# Substitutions in a nanobody against a MacB-like protein

The target is a MacB-like periplasmic core domain-containing protein from Bacteria candidate phyla, possibly just one domain of it.

Target sequence: MITRISDVSYNTVGFIHDKVIEDASTSQIGFIEGDAVLDLHKNTIGYILFGRIEDMHHDALAYIEGDILYDATHTVIAYLYSERIEDAFHNTVGYVHNQADKSMIAALIIFGFISLI

Starting nanobody, numbered sequentially along the chain: QVQLVESGGGLVQAGGSLRLSCAVSGRSLSLYSFGWFRQAPGKEREFVAGINWAIGRTYVADSAKGRFTISRDNAKNSVYLQMDSLKPEDTALYYCAAVRAARARNYYDESEYDYWGQGTQVTVSS

A model of the two together, with the target as the first chain:
């Protein structure tokens, strides 16, 4: 399954190709293996665990509850819908073209694989 | 919150090299992208190079491509700017800056960065 992520002008900002994270030019820039998020050299950079995005030391960076992505201080970062991404003020900032796991979208945002917010 | 302290500036001859360091203190550095900016006398502050801490992706301004390299050291919590083939026009006050990676839409835009160091002076003589 390939999921394309775009900005509000439909310019591609990245792809999720199964468990491979790709930039707009389809170059591989990261991976998801089990709970681990990896850079292109397969170094672990963090984890996705129980609705939580963690750094490599297992410290919480962000949480996902329903459609809400928020940081460890409970400040809303984004709203993640099945086809749409909104900033904390409910402005649409991008689109998800095909379904993707919200936790994977959150990891892409938090670690900066895509920069829409 | 992060705090940034630059070092490594100084006087160097044209054609020479210098390495700037940005010591970063704070939690969860994996959340941040870092940038080097510079401001020459009488000029606006401009982007030099940037790096995403977690994934290691780098960005370099056209004026610095092929001459400057940005890197980071996880063990020392530091961002480096290796400057080679220095020219007098590289003379400037160099700043390290940080922004949440999720919010770094325009990495070249200084207004996007929330945390700034005090700067370190680089002077390149003819």

Every structure and outcome here is a computational prediction, and none comes from a laboratory measurement.

## I55A

What happens when Ile55, in the nanobody's CDR2, is trimmed to alanine? The I55A mutant ranks lower than the starting design, which remains the current lead. Ile55 rests against target Phe113, a natural pairing of a branched hydrocarbon with an aromatic ring. The mutant cannot be placed on the target with confidence, so its contacts are unknown, but a lone methyl group is probably too short to cover that ring.

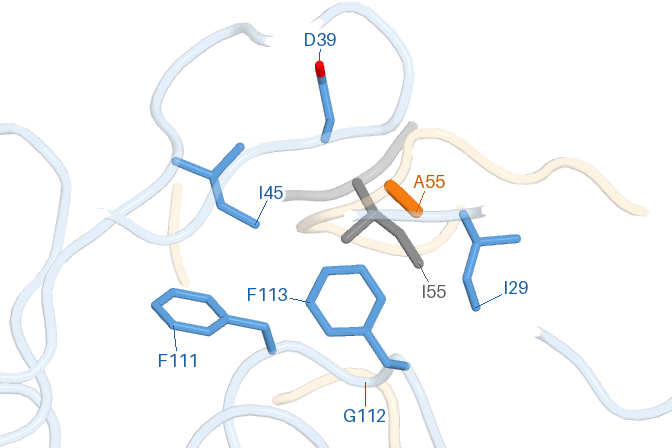
I55A, laid onto the earlier design's pose, is shown near target Phe111, Gly112 and Phe113, with the old side chain gray, the new one orange and target residues blue. Here and below, any dashes link polar atoms that lie close in one sampled model; the text follows the consensus of the predictions, so the two can differ.

## L31S + A104L

Suppose CDR1 gives up a leucine while CDR3 gains one? L31S + A104L is predicted to bind better and becomes the current lead. Ser31 lies against target Leu61, as Leu31 did, and Leu104 only grazes target Ser115, as Ala104 did.

The differences appear elsewhere. Nanobody Arg27 forms a salt bridge with target Asp59, and Ser28 packs against and hydrogen-bonds to target Asp55, while Ala102 loses its backbone hydrogen bond to target Ile117. A smaller residue at 31 may let CDR1 settle differently, but neither substitution can be credited alone.

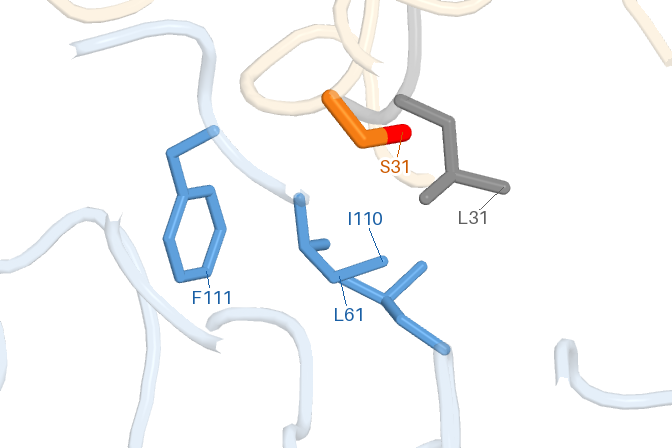
L31S is shown with target Leu61, Ile110 and Phe111.

## A101I

How does isoleucine fare in place of Ala101 in CDR3? A101I is predicted to destabilize the complex severely, and it is dropped. Ala101 brushes the target's helical Ile109, Ile110 and Phe111 and the adjoining Gly112. Ile101 does pack against Phe111, and nanobody Arg57 gains a hydrogen bond to target Ser115. However, Ala102 loses its packing on target Ile109, and Arg105 its hydrogen bond to the target Ile117 backbone. The likely explanation is that the extra bulk displaces the rest of CDR3.

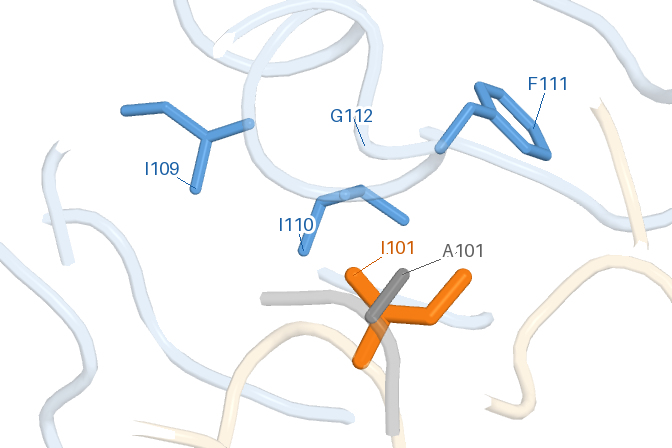
A101I is shown beside target Ile109, Ile110, Phe111 and Gly112.

## R105W

What does tryptophan do in place of CDR3's Arg105? R105W ranks lower, so the current lead stands. Arg105 makes a salt bridge with target Asp87, hydrogen-bonds to the backbone of target Ile117 and packs against that same residue. Trp105 lies on target Leu116 and Ile117 but makes neither polar interaction. Its broad hydrophobic face apparently does not make up for them.

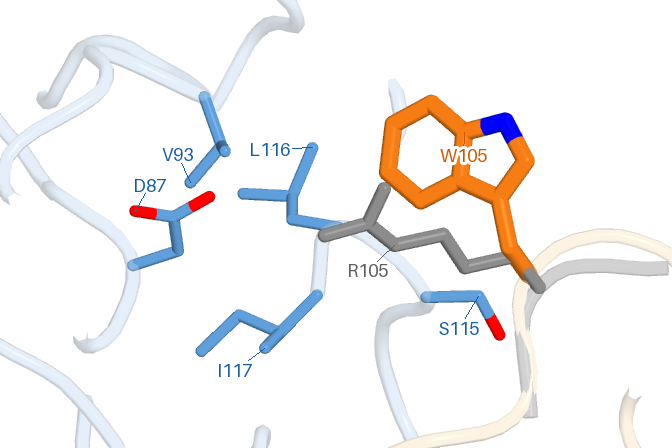
R105W is shown with target Asp87, Leu116 and Ile117.

## R105T

And a small polar residue at the same position? R105T is also expected to reduce affinity and is set aside. Thr105 only skims target Ser115 and Ile117, and a new hydrogen bond between the Leu104 backbone and target Ser115 does not rescue it. With both a large and a small neutral side chain falling short, arginine's combination of reach and charge seems to matter.

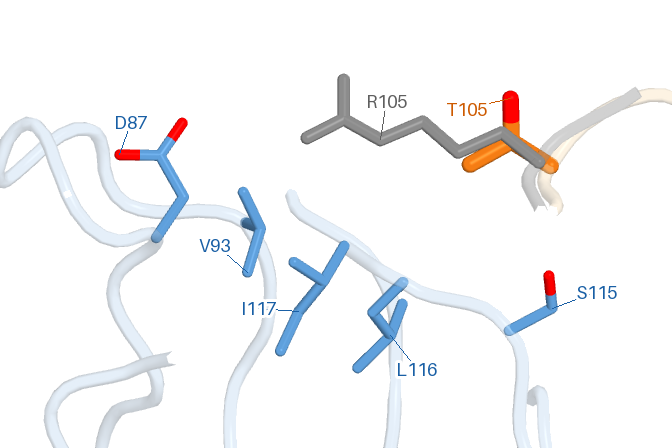
R105T is shown with target Asp87, Ser115 and Ile117.

## S31N + V99I

What follows from slightly enlarging one residue in CDR1 and another in CDR3? S31N + V99I ranks about level with the current lead and is not adopted. Asn31 keeps the contact with target Leu61 and extends to Ile110, while position 99 has no consistent target contact as either valine or isoleucine. Nanobody Ala54 gains packing on target Ile45 and the Leu104 backbone bonds to target Ser115, but Ala102 comes off target Ile110. These shifts may simply cancel.

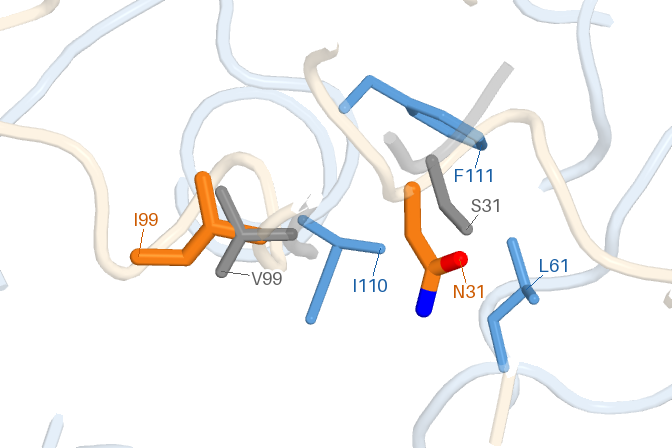
S31N + V99I is shown with target Leu61, Ile110 and Phe111.

## S31N + A101P

What if Asn31 is paired instead with a proline in CDR3? The predicted effect of S31N + A101P is strongly negative, and neither substitution is kept. No reliable binding arrangement emerges to show what becomes of the contacts with target Leu61 and the helix. Since Asn31 was tolerated in the previous mutant, suspicion falls on Pro101, though it is not tested alone. Proline restricts the backbone and removes its amide hydrogen, which may not suit a position so close to the target.

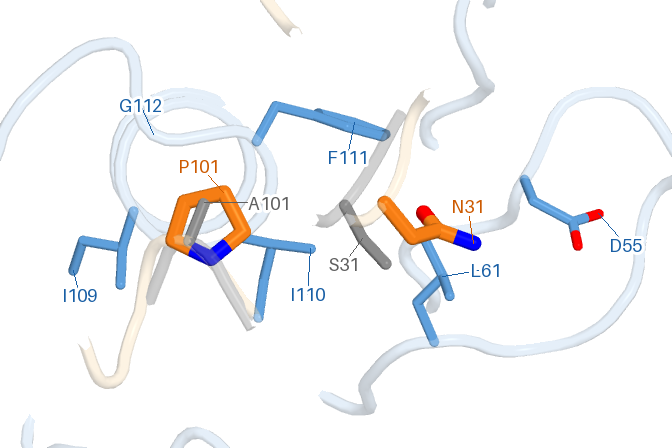
S31N + A101P, laid onto the earlier design's pose, is shown with target Leu61 and Ile109 through Gly112.

## N52F + R105K

How does the nanobody respond to phenylalanine in CDR2 together with lysine in CDR3? N52F + R105K is predicted to bind much worse and is discarded. Its position on the target is too uncertain to read contacts from. In the current lead, Asn52 hydrogen-bonds to the backbone of target Phe111, which a phenylalanine side chain cannot do. Lys105 retains a positive charge but lacks arginine's flat, multi-donor tip for engaging target Asp87 and Ile117. Either change, or both, could be responsible.

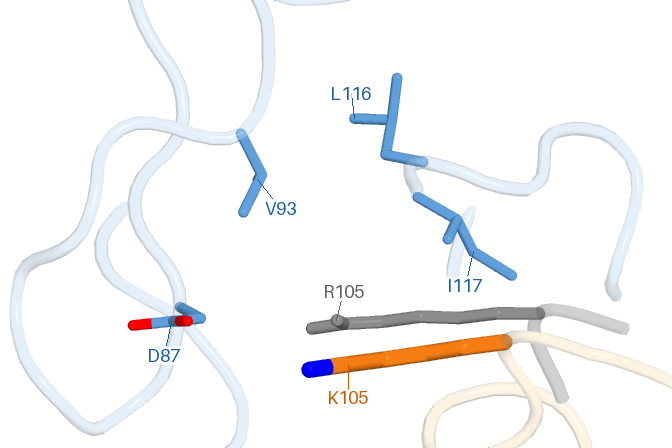
R105K is shown with target Asp87, Val93, Leu116 and Ile117.

## A54I + R105K

What about the same lysine with isoleucine at CDR2 position 54? A54I + R105K ranks far below the current lead and goes no further. Again, the modelled complex is unreliable. Ala54 sits in light contact with target Asp39, Ile45 and Phe111, where a branched side chain might be crowded. But Lys105 is common to this mutant and the previous one, so the loss cannot be pinned on Ile54.

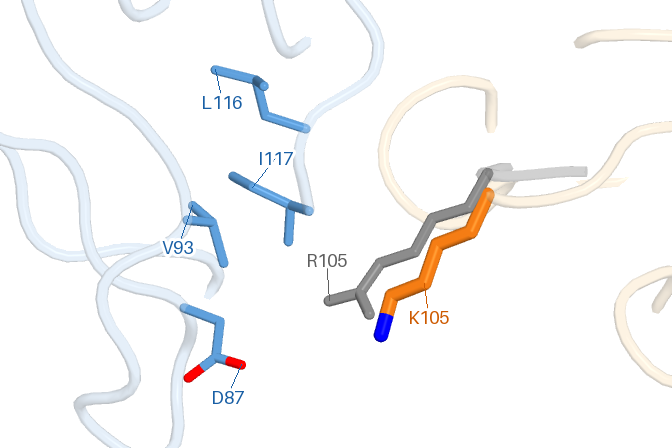
R105K, laid onto the earlier design's pose, is shown with target Asp87, Val93, Leu116 and Ile117.

## S28G

What comes of removing the side chain of Ser28 in CDR1? S28G is expected to enhance affinity greatly, and it becomes the current lead. Ser28 packed against and hydrogen-bonded to target Asp55, whereas Gly28 merely brushes target Leu61. CDR1 also gives up the salt bridge from Arg27 to target Asp59, along with Ser30's hydrogen bond to the target Ile45 backbone and its packing on target Phe111.

In exchange, nanobody Ala54 packs on target Ile45, Arg100 forms a salt bridge with target Asp71, and the Ala101 backbone hydrogen-bonds to target Ser115. Glycine's flexibility plausibly relaxes CDR1 and lets the other loops seat better. A residue's own contacts can thus be a poor guide to its value.

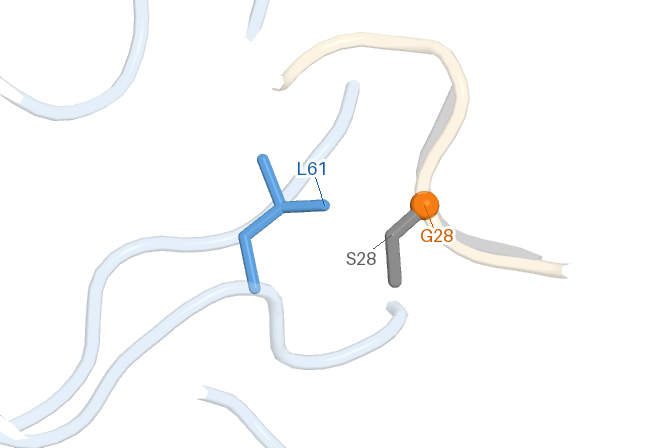
S28G is shown near target Leu61, with the old binder laid onto the new pose.

## R27K + N52V

How do lysine at CDR1 position 27 and valine at CDR2 position 52 work together? R27K + N52V is predicted to destabilize the complex and is not retained. Arg27 was by now only just reaching target Asp59, and Lys27 makes no lasting contact. Val52 packs against target Gly112 but forfeits the hydrogen bond to the Phe111 backbone. Nanobody Ala54 also leaves target Ile45, and Arg105 stops packing on target Ser115. The missing hydrogen bond is a likely cause, consistent with the Phe52 mutant, although neither mutant isolates it.

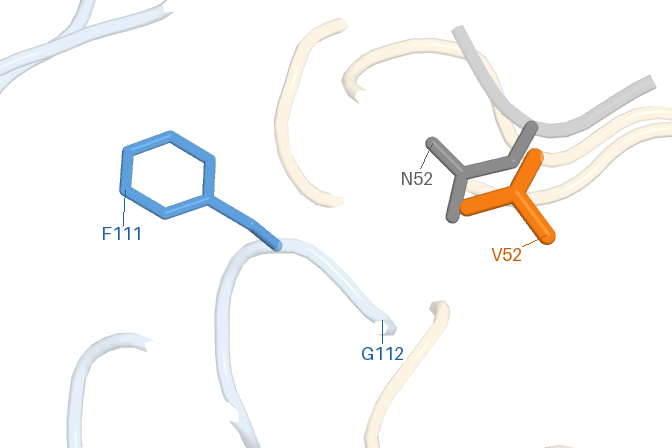
N52V is shown with target Phe111 and Gly112.

## R103Y

What happens when Arg103 in CDR3 becomes tyrosine? R103Y is predicted to bind better and takes over as the current lead. Arg103 packed against target Ile117, while Tyr103 lies against both Ile117 and the strand residue Ile77. An aromatic ring probably suits these hydrophobic side chains better than a charged group does.

Nanobody Ser31 also regains packing on target Leu61. The gain comes despite Ala101 losing its backbone hydrogen bond to target Ser115, and Ala102 losing its backbone hydrogen bond and packing with target Ile117.

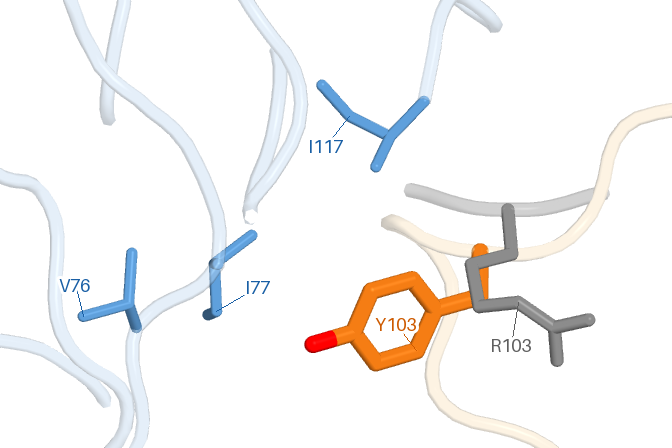
R103Y is shown with target Val76, Ile77 and Ile117.

## Y103D

And with aspartate at that position? The predicted effect of Y103D is sharply negative, so tyrosine stays. Asp103 loses target Ile77 and hardly reaches Ile117, although nanobody Arg105 recovers its hydrogen bond to the Ile117 backbone. The order of tyrosine, then arginine, then aspartate suggests that this site rewards nonpolar surface, which a short carboxylate scarcely offers.

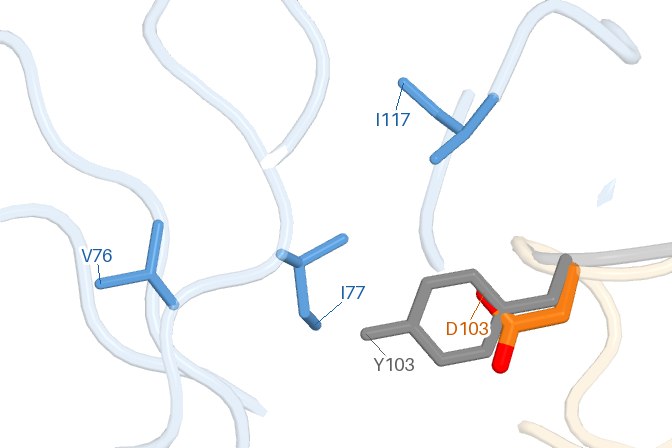
Y103D is shown with target Val76, Ile77 and Ile117.

## S31K

What does a lysine do at CDR1 position 31? S31K ranks much lower and is left behind. Lys31 packs against target Leu61 just as serine does, and nanobody Ser30 gains packing on target Phe111, so the contacts do not explain the drop. One possibility is that a long, charged side chain is costly to bury beside a hydrophobic surface.

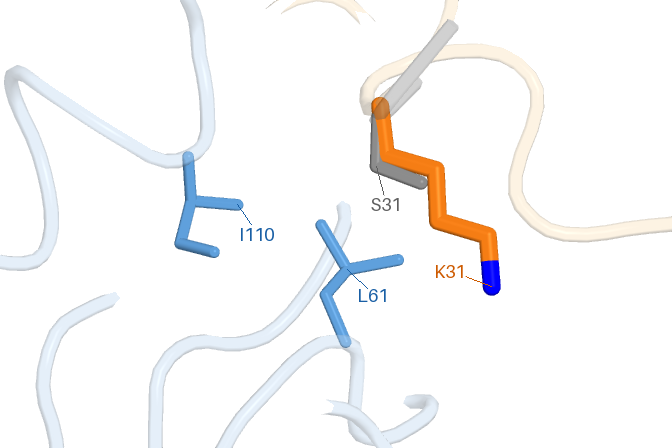
S31K is shown with target Leu61 and Ile110.

## S31N + S33A

What if Asn31 is combined with alanine at nearby position 33? S31N + S33A is expected to reduce affinity, leaving the current lead unchanged. Asn31 still meets target Leu61, and residue 33 has no persistent target contact in either form. Nanobody Ser30 gains packing on target Phe111, Arg100 packs on target Asp71, and Arg105 bonds to the target Leu116 backbone. These additions do not account for the loss. Ser33 might help shape the nanobody's loops, but the two substitutions cannot be separated.

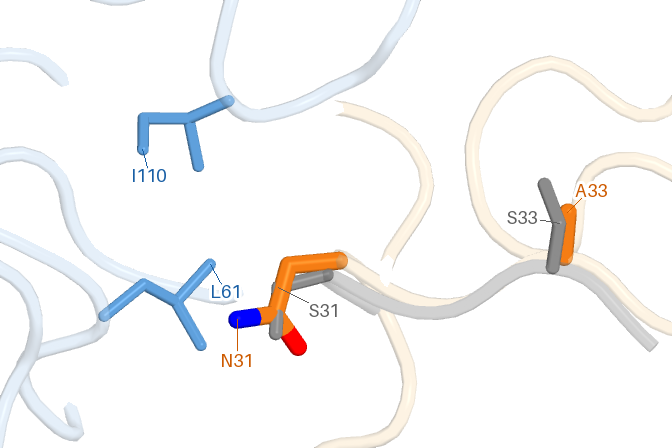
S31N + S33A is shown with target Leu61 and Ile110.

## What this target wants from a binder

The best design overall carries S28G + L31S + R103Y + A104L. It ranks far higher than the starting nanobody, and its interface is predicted with confidence.

Final sequence: QVQLVESGGGLVQAGGSLRLSCAVSGRGLSSYSFGWFRQAPGKEREFVAGINWAIGRTYVADSAKGRFTISRDNAKNSVYLQMDSLKPEDTALYYCAAVRAAYLRNYYDESEYDYWGQGTQVTVSS

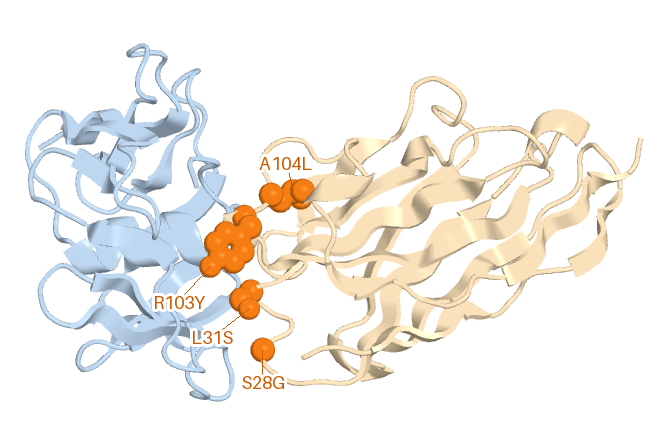
The whole final complex is shown with the target pale blue, the binder pale orange and the side chains that differ from the start as orange spheres.

The predictions favor a binder that covers the target's hydrophobic C-terminal stretch, from Ile109 to Ile117, and anchors itself there with hydrogen bonds involving backbone groups. In CDR2, they favor Asn52 bonding to the target Phe111 backbone and a substantial hydrophobic residue, Ile55, over target Gly112 and Phe113. Ala54 fits against target Ile45 and Phe111, though its need to stay small is not established.

In CDR3, the preference is for a small Ala101 beside the target helix, with Ala102 resting on target Ile109, and for an aromatic Tyr103 across target Ile77 and Ile117. Leu104 bonds to target Ser115 through its backbone, so the value of its side chain is unclear. Arg105 packs on target Ile117 and outranks each replacement tried, though its earlier salt bridge with target Asp87 is not among the final design's main contacts. In CDR1, a flexible Gly28 is favored, along with a small, uncharged residue at 31 next to target Leu61.

The predictions argue against bulk at 101, shortening 55, aspartate at 103, lysine at 31 and giving up arginine at 105. Less directly, they also discourage proline at 101 and hydrophobic replacements for Asn52. An added contact counts for little if it unsettles the way the loops sit together on the target.